Changes to an antibody Fv against a Gemmatimonadota RNA-binding protein

The target is an RNA-binding protein from Gemmatimonadota, possibly a single domain of it.

Target sequence: MPNGPDSPERLADLLTQFLKRSGIDARVKQAAVLEQWGALVGPQIAAVTRPLSITEDGTLFVAVRSHTWMSELTMMERELLASINRITGDKPIHRLRWTLMR

Starting heavy and light variable domains: VH: EVQLVESGGALVQPGRSLRLSCAASGFTFSNDIMHWVRQAPGKGLEWVSGIIGNGNLAGYADSVKGRFTISRDNAKNSLYLQVNSLRAEDTALYYCVKTVLNPDGEDPYDGVFQYWGQGTLVTVSS VL: DIVMTQFPLSLPVTPGEPASISCRSSQSLVLSEGVSYLDWYLQKPGQSPQLLIYLGSNRASGVPDRFSGSGSGTDFTLKISRVEAEDVGVYYCMQTLRGRTFGQGTRLEIK

Predicted structure:
């Protein structure tokens, strides 16, 4: 009886729909960027950066090791965003903002 | 000593393609971010494209996006620019440019565009 | 996009006299740490560009101390305390904060 009104699969469906309607699901997919950073940007960039936070309007703040890397990564921002957004679904990251690591 | 030697520039008709090359020596090529910068005759400098050390991320100026492709072969210490669908406004001297990545320690910023080749001339004319 | 504007576009000077070149950006080139993302380059006649100043005011290796960079925010100045004949060429500023954009260049000539 997997499709009964109280089955675990039915409850999971209702929970998924609730999270999507409330916008929590999209926000969770955005936040996964922080956990999957290395896979999204590759090892060279991951070694010199640390993702900090994502605002509701889709701004991702990233700490970077040096002035040189900051300048280089800003030149490739569009392509970097495309890599990051492989996992964000309906609520993409729209822009990067950089700061230097301390 | 760092050396960057460009080649592949030619006189071509609009709509044709060329492959520009840059032979690099005197440094560990795979560690450094490489760029192409161009200069139209009698004009200023314009950044064209850049590529990170392992080749997995590249950027392009809007004026060349979709027509130009930057690539590198780290085994051959070579940087490339495939220039397709050439237009008259692409006529320029194309420079290969190296940045210096942050070396170990203190304030070692050596400038973004530290070493430049001599350039290879692309002329697009009917 | 950040627009870089240089002035003057042409600068005739007498050897031994000072020279000053201005560069203005359409947006601030300073992050919260006070560092200016602005470089200066010199292209001598028939040569490739060479770096003079990086991050607003730091002289690149081998650049004589008669060259100095100053300014912050949107207004930057390159100064040459005593112009020499080998200083002839075109000077470019370049912002490095968001992508890379050159100014139009300032041609320095001996009068």
């Amino acid at each position: 009886m997997p499709n009964g009104p109280d089955s675990p699969e039915r409850l999971a469906d209702l929970l998924t729909q609730f999270l999507k309607r409330s916008g929590i699901d999209a926000r969770v997919k955005q936040a996964a960027v922080l956990e999957q950073w290395g896979a999204l940007v590759g090892p060279q960039i991951a070694a010199v950066t640390r993702p900090l936070s994502i605002t509701e309007d889709g701004t991702l703040f990233v700490a970077v090791r040096s002035h040189t890397w900051m300048s280089e990564l800003t030149m490739m921002e569009r392509e970097l965003l495309a890599s990051i957004n492989r996992i964000t679904g309906d609520k993409p990251i729209h822009r990067l903002r950089w700061t230097l690591m301390r | 000593e760092v050396q960057l030697v460009e080649s592949g520039g030619a006189l071509v008709q609009p709509g044709r393609s060329l492959r520009l090359s840059c032979a690099a020596s005197g440094f560990t090529f795979s560690n450094d971010i490489m760029h192409w910068v161009r200069q139209a005759p009698g004009k200023g400098l314009e950044w064209v494209s850049g590529i990170i050390g392992n080749g997995n991320l590249a950027g392009y100026a809007d004026s060349v996006k979709g027509r130009f492709t930057i690539s590198r072969d780290n085994a051959k210490n070579s940087l490339y620019l495939q220039v397709n669908s050439l237009r008259a406004e692409d006529t320029a001297l194309y420079y290969c440019v190296k940045t210096v990545l942050n070396p170990d320690g203190e304030d070692p910023y050596d400038g973004v565009f530290q070493y430049w080749g001599q350039g290879t001339l692309v002329t697009v004319s009917s | 996009d950040i627009v870089m504007t240089q002035f003057p576009l042409s600068l005739p000077v007498t050897p031994g006299e000072p020279a000053s070149i201005s560069c203005r950006s359409s947006q601030s080139l300073v992050l919260s740490e006070g560092v200016s993302y602005l470089d200066w380059y010199l292209q001598k006649p028939g040569q490739s560009p060479q770096l003079l100043i990086y991050l607003g005011s730091n002289r690149a290796s081998g650049v004589p101390d008669r060259f100095s960079g100053s300014g912050s925010g949107t207004d930057f100045t390159l100064k040459i305390s005593r112009v020499e004949a080998e200083d002839v060429g075109v000077y470019y500023c370049m912002q490095t904060l968001r992508g890379r954009t050159f100014g139009q260049g300032t041609r320095l000539e001996i009068k």

The site is mostly helical, centered on target His67 through Ser83, with a neighboring helix contributing Val41, Gln44 and Ile45. Numbering is sequential along each chain, and antibody residues are labeled heavy or light. All structures and binding outcomes here are computed, and none is backed by experiment.

Round 1. Heavy Leu57→His/Val112→Pro is predicted to impair binding severely. Heavy Leu57, in CDR-H2, lies against target Ile45, Met76, Glu79 and Leu80, while heavy Val112 only grazes the target. The variant has no reliable pose. A polar ring on a greasy patch or a constrained CDR-H3 backbone could be responsible.

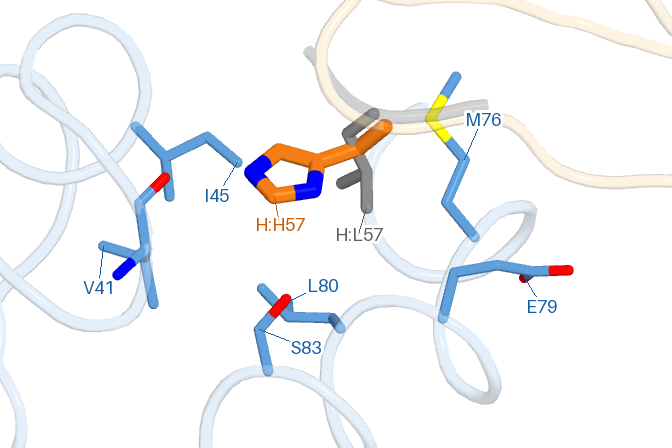
Heavy Leu57→His, overlaid on the earlier pose near target Ile45, Met76 and Leu80, with the old side chain gray, the new one orange and target residues blue. Only one of the repeated predictions is pictured each time, with dashes for its possible hydrogen bonds; some don't hold up in repeat predictions, and the text doesn't count them.

Round 2. Heavy Gly53→His/light Leu55→Ser is computed to be unfavorable. The histidine replaces a backbone hydrogen bond to target Gln44 with a side-chain one and rests on Trp69, but heavy Ile33 loses Trp69. Light Ser55 gives up the leucine's contact with target His67. The lost nonpolar packing may outweigh the gains.

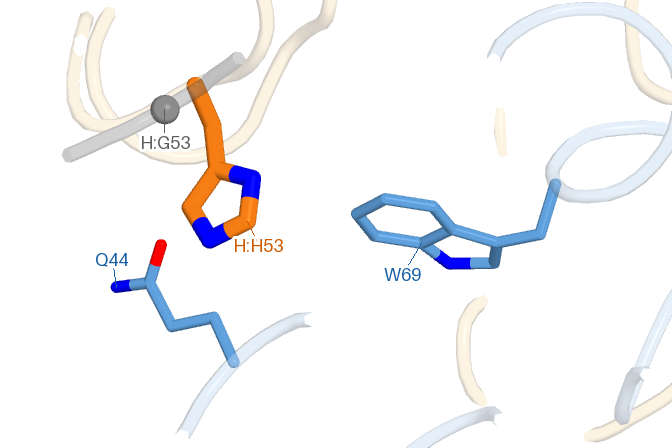
Heavy Gly53→His beside target Gln44 and Trp69.

Round 3. A large loss of binding is predicted for heavy Thr99→Glu. The threonine, at the base of CDR-H3, just reaches target Glu72, and the variant cannot be placed with confidence. Repulsion between neighboring carboxylates is a likely cause.

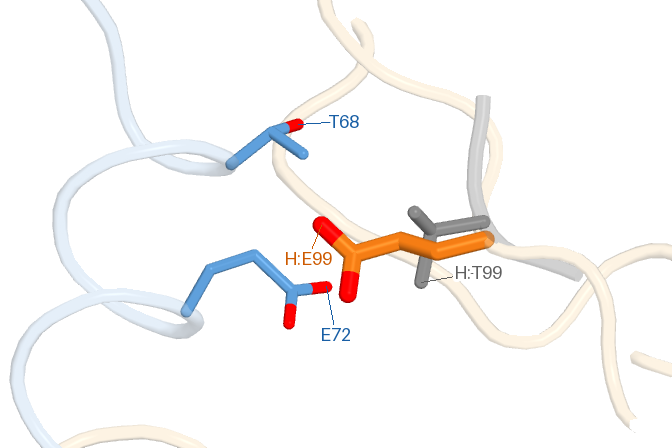
Heavy Thr99→Glu, overlaid on the earlier pose near target Thr68 and Glu72.

Round 4. Heavy Ile33→Leu is computed to be neutral. This CDR-H1 side chain keeps its contact with target Glu72 but loses Trp69, apparently at little cost. The starting design stays.

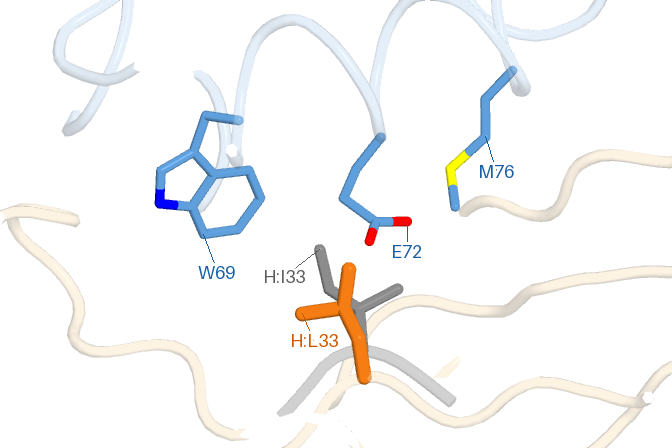
Heavy Ile33→Leu with target Trp69, Glu72 and Met76.

Round 5. Heavy Gly53→Asn/Leu57→Phe is predicted to improve binding and becomes the best design so far. Heavy Phe57 keeps the leucine's partners and extends to target Val41 and Ser83, suggesting that the ring covers this largely hydrophobic patch more fully. Heavy Asn53 loses the glycine's backbone bond to target Gln44, though heavy Asn54 now bonds to that residue through its side chain.

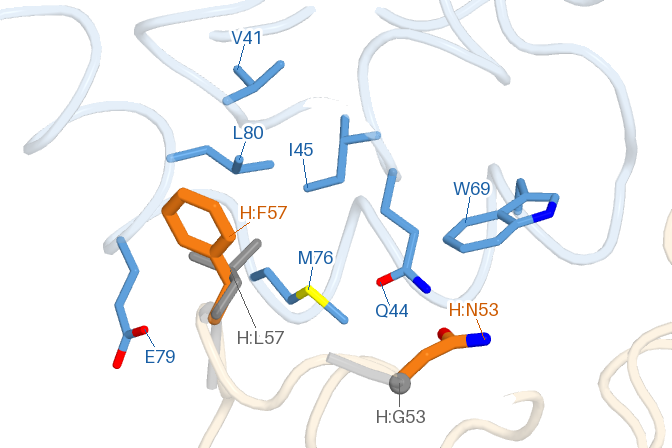
Heavy Gly53→Asn/Leu57→Phe with target Val41, Gln44, Ile45, Trp69, Met76 and Leu80.

Round 6. The reversion heavy Asn53→Gly is computed to be favorable and is carried forward. Either residue makes only glancing contact, and heavy Asn54 loses its hold on target Gln44, so the contacts do not explain the gain. Heavy Phe57 is now the sole difference from the start, which isolates it as a predicted benefit.

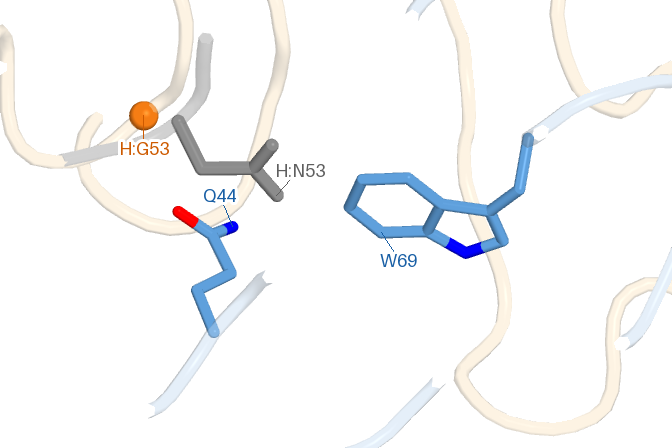
Heavy Asn53→Gly near target Gln44 and Trp69.

Round 7. Heavy Phe57→Pro/Tyr109→Asp is computed to be strongly unfavorable, and no dependable pose emerges. Heavy Tyr109 has no lasting target contact to lose, although it may support CDR-H3. Removing the ring that spans target Val41, Ile45, Met76 and Leu80 is the more obvious suspect.

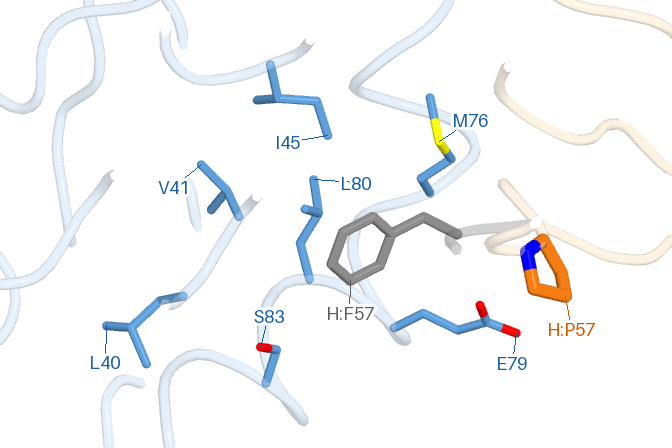
Heavy Phe57→Pro, overlaid on the earlier pose near target Val41, Ile45, Met76 and Leu80.

Round 8. Predicted binding is essentially unchanged by light Val35→Ala, which is not kept. Both side chains touch target His67 from CDR-L1, so a methyl group seems sufficient.

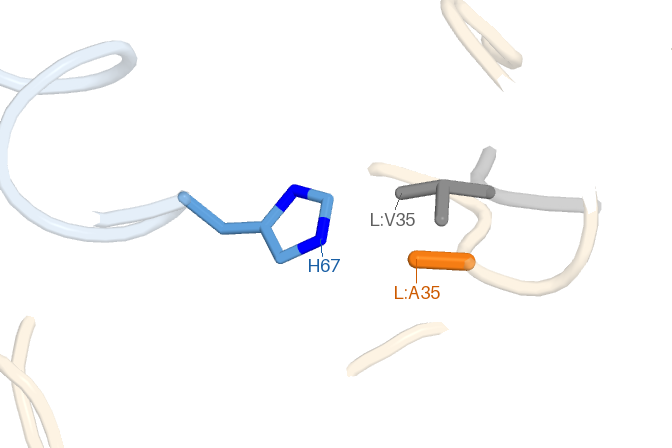
Light Val35→Ala against target His67.

Round 9. Heavy Pro108→Asp/Asp110→Gly is predicted to improve binding, giving a new best design so far. Where the proline makes no sustained contact, heavy Asp108 settles against target Ser66 and His67 and hydrogen-bonds to the His67 and Thr68 backbone and the Thr68 side chain. A carboxylate suits the exposed amides at the start of a helix. Heavy Gly110 retains the backbone bond to target Thr68 and may let the loop adjust, so the pair shares the credit.

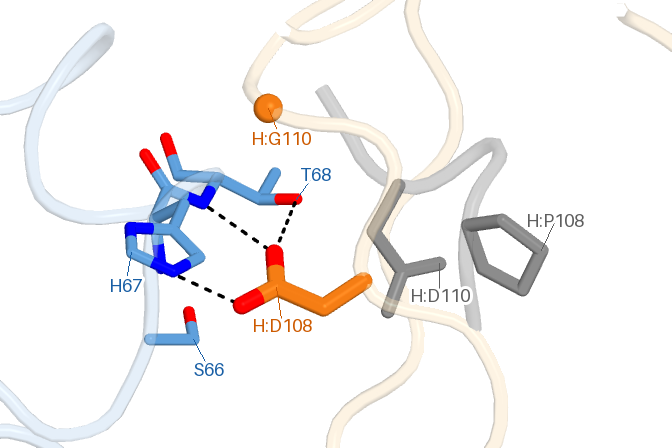
Heavy Pro108→Asp/Asp110→Gly with target Ser66, His67 and Thr68.

Round 10. Heavy Asn54→Asp/light Leu31→Tyr is computed to be neutral and is set aside. Light Tyr31 keeps the leucine's contact with target Met70, reaches Trp98 and bonds to its backbone. Heavy Asp54 gains a backbone bond to target Gln44. These extra contacts bring no evident advantage.

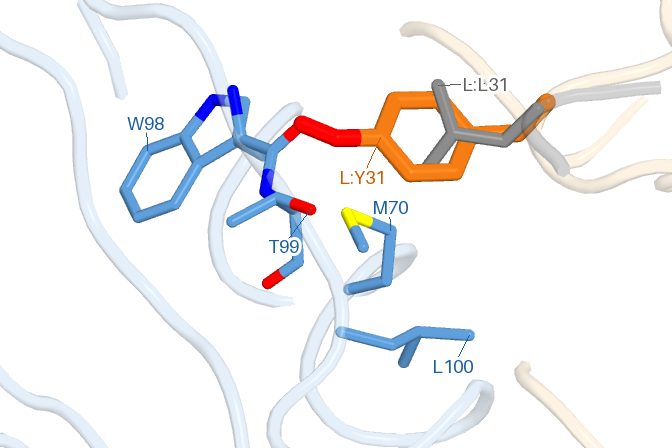
Light Leu31→Tyr near target Met70, Trp98 and Leu100.

Round 11. Heavy Asn102→Asp/Gly105→Ser leaves predicted binding about the same. Neither CDR-H3 position engages the target steadily before or after, which probably explains the tolerance.

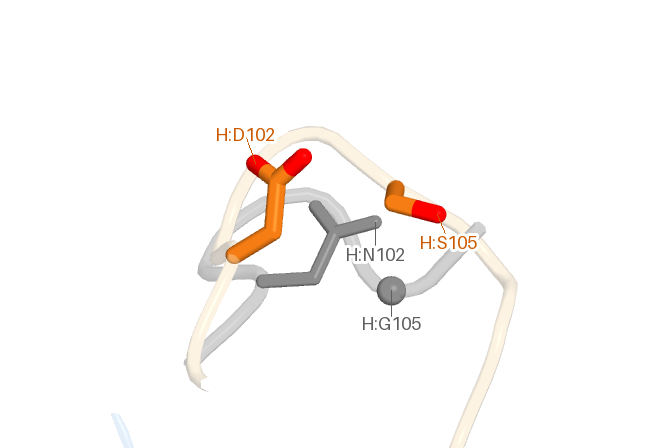
Heavy Asn102→Asp/Gly105→Ser, with no target residue close enough to draw.

Round 12. Heavy Gly50→Asp/light Val35→His is predicted to impair binding sharply. No trustworthy pose results. Heavy Gly50 brushes target Met75, so aspartate may crowd that spot and bury a charge near Glu72. Light His35 could also be too bulky beside target His67.

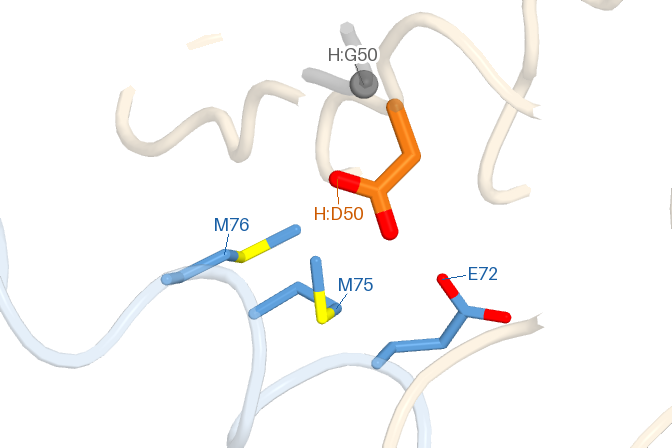
Heavy Gly50→Asp near target Glu72, Met75 and Met76.

Round 13. Light Tyr37→Val/Leu97→Ile is computed to be highly unfavorable. The tyrosine hydrogen-bonds to target His67 and rests on His67 and Met70, and valine does none of this. Light Ile97 loses a backbone bond to target Thr74. Heavy Asp108 also lets go of target His67, hinting that the two chains cooperate in holding it.

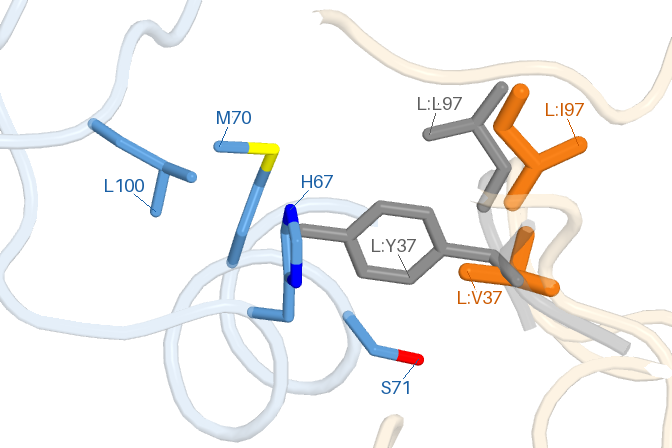
Light Tyr37→Val/Leu97→Ile with target His67, Met70 and Ser71.

Round 14. On its own, heavy Asn102→Asp is computed to be neutral. The position still has no steady partner on the target, consistent with round 11.

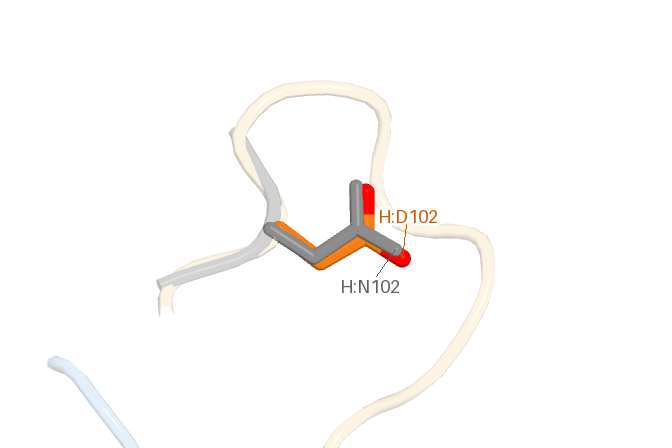
Heavy Asn102→Asp, with no target residue in drawing range.

Round 15. Heavy Phe57→Pro/Gly110→Asp is predicted to impair binding greatly. Heavy Pro57 only skims target Met76 and Glu79, and heavy Ala58 loses its backbone bond to Glu79. Heavy Asp110 forms side-chain bonds to target His67 and Thr68, without rescuing the design. Both proline variants fare poorly, pointing toward the lost ring, though neither isolates it.

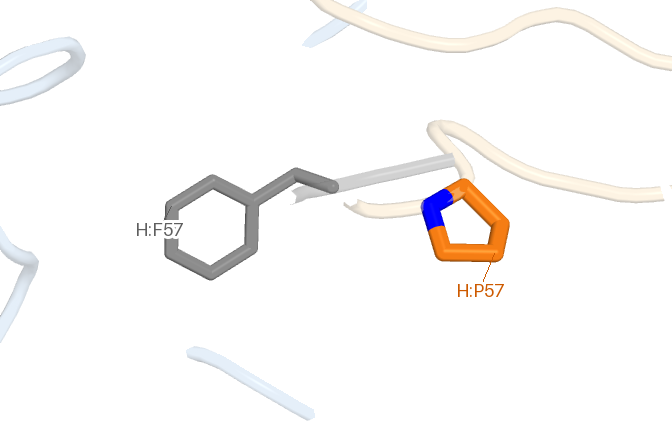
Heavy Phe57→Pro, with the old binder overlaid on the new pose and no target residue near enough to draw.

Round 16. Heavy Gly110→Asp/Gly111→Val is computed to be unfavorable. Heavy Asp110 trades the backbone bond for side-chain bonds to target Ser66 and Thr68, while heavy Asp108 loses Ser66 and His67. The aspartates may compete for the same helix end. Heavy Val111, which no longer grazes target Ser71 and Glu72, may also distort the loop.

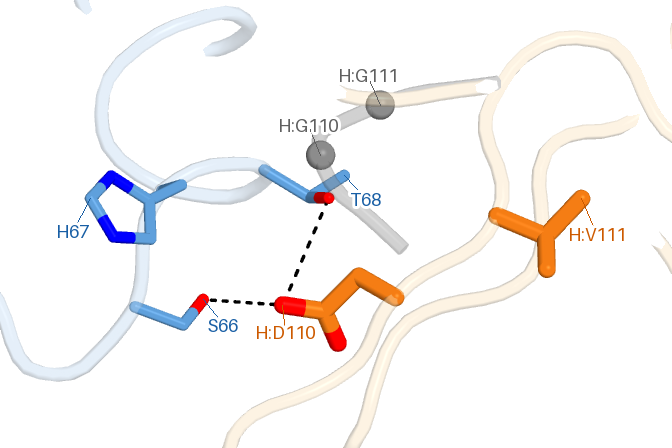
Heavy Gly110→Asp/Gly111→Val near target Ser66, His67 and Thr68, with the old binder overlaid on the new pose.

Round 17. No clear shift in binding is predicted for heavy Asn54→Asp. Previously without a steady partner, the position now lightly touches target Pro43 and Gln44, and heavy Gly53 gains a backbone bond to Gln44. This suggests that light Tyr31 in round 10 is also roughly neutral.

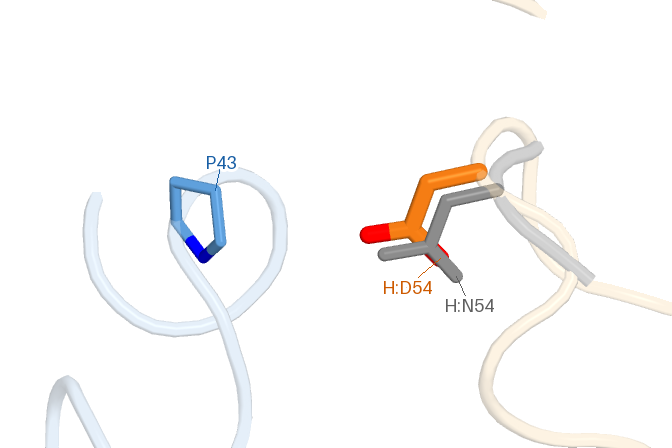
Heavy Asn54→Asp beside target Pro43.

Round 18. Heavy Gly50→Gln/Asp108→Gly is computed to be very unfavorable. Heavy Gly108 loses the aspartate's whole network with target Ser66, His67 and Thr68. Heavy Gln50 presses against target Met75 and Met76, while heavy His35 loses Met75. Both the missing hydrogen bonds and crowding by the glutamine may contribute.

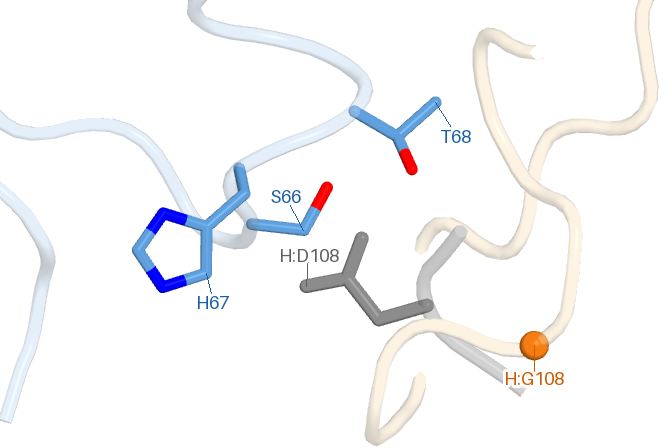
Heavy Asp108→Gly near target Ser66, His67 and Thr68.

The best design overall comes from round 9 and carries heavy Leu57→Phe/Pro108→Asp/Asp110→Gly. It is predicted to bind far better than the start, with a confidently modelled interface.

Final sequence: VH: EVQLVESGGALVQPGRSLRLSCAASGFTFSNDIMHWVRQAPGKGLEWVSGIIGNGNFAGYADSVKGRFTISRDNAKNSLYLQVNSLRAEDTALYYCVKTVLNPDGEDDYGGVFQYWGQGTLVTVSS VL: DIVMTQFPLSLPVTPGEPASISCRSSQSLVLSEGVSYLDWYLQKPGQSPQLLIYLGSNRASGVPDRFSGSGSGTDFTLKISRVEAEDVGVYYCMQTLRGRTFGQGTRLEIK

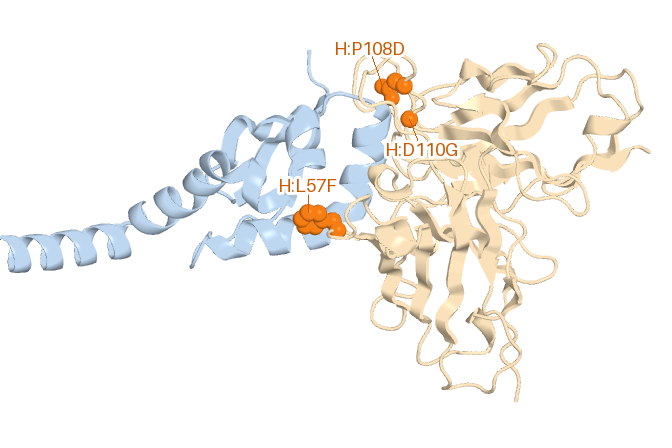
The final complex, with the target pale blue, the binder pale orange and side chains that differ from the start as orange spheres.

The predictions favor a large aromatic side chain at heavy 57, covering target Val41, Ile45, Met76 and Leu80. At the helix start, target Ser66 to Thr68, they favor aspartate at heavy 108 paired with glycine at heavy 110. Light Tyr37 supplies a ring and a hydrogen bond for target His67, with nonpolar support from light 35 and 55. Between these regions, heavy His35 and light Arg100 meet target Glu72, heavy Trp47 meets Met75, and heavy Ile52 and Leu101 meet Trp69, though none of these is varied.

The predictions also favor glycine over asparagine at heavy 53 and argue against an acid at heavy 99. With less certainty, since the changes come in pairs, they discourage proline or histidine at heavy 57, replacing the glycines at heavy 50, 110 and 111, and shrinking light Tyr37 or Leu55. The changes tried at heavy 33, 54, 102 and 105 and light 31 are tolerated but offer no computed gain.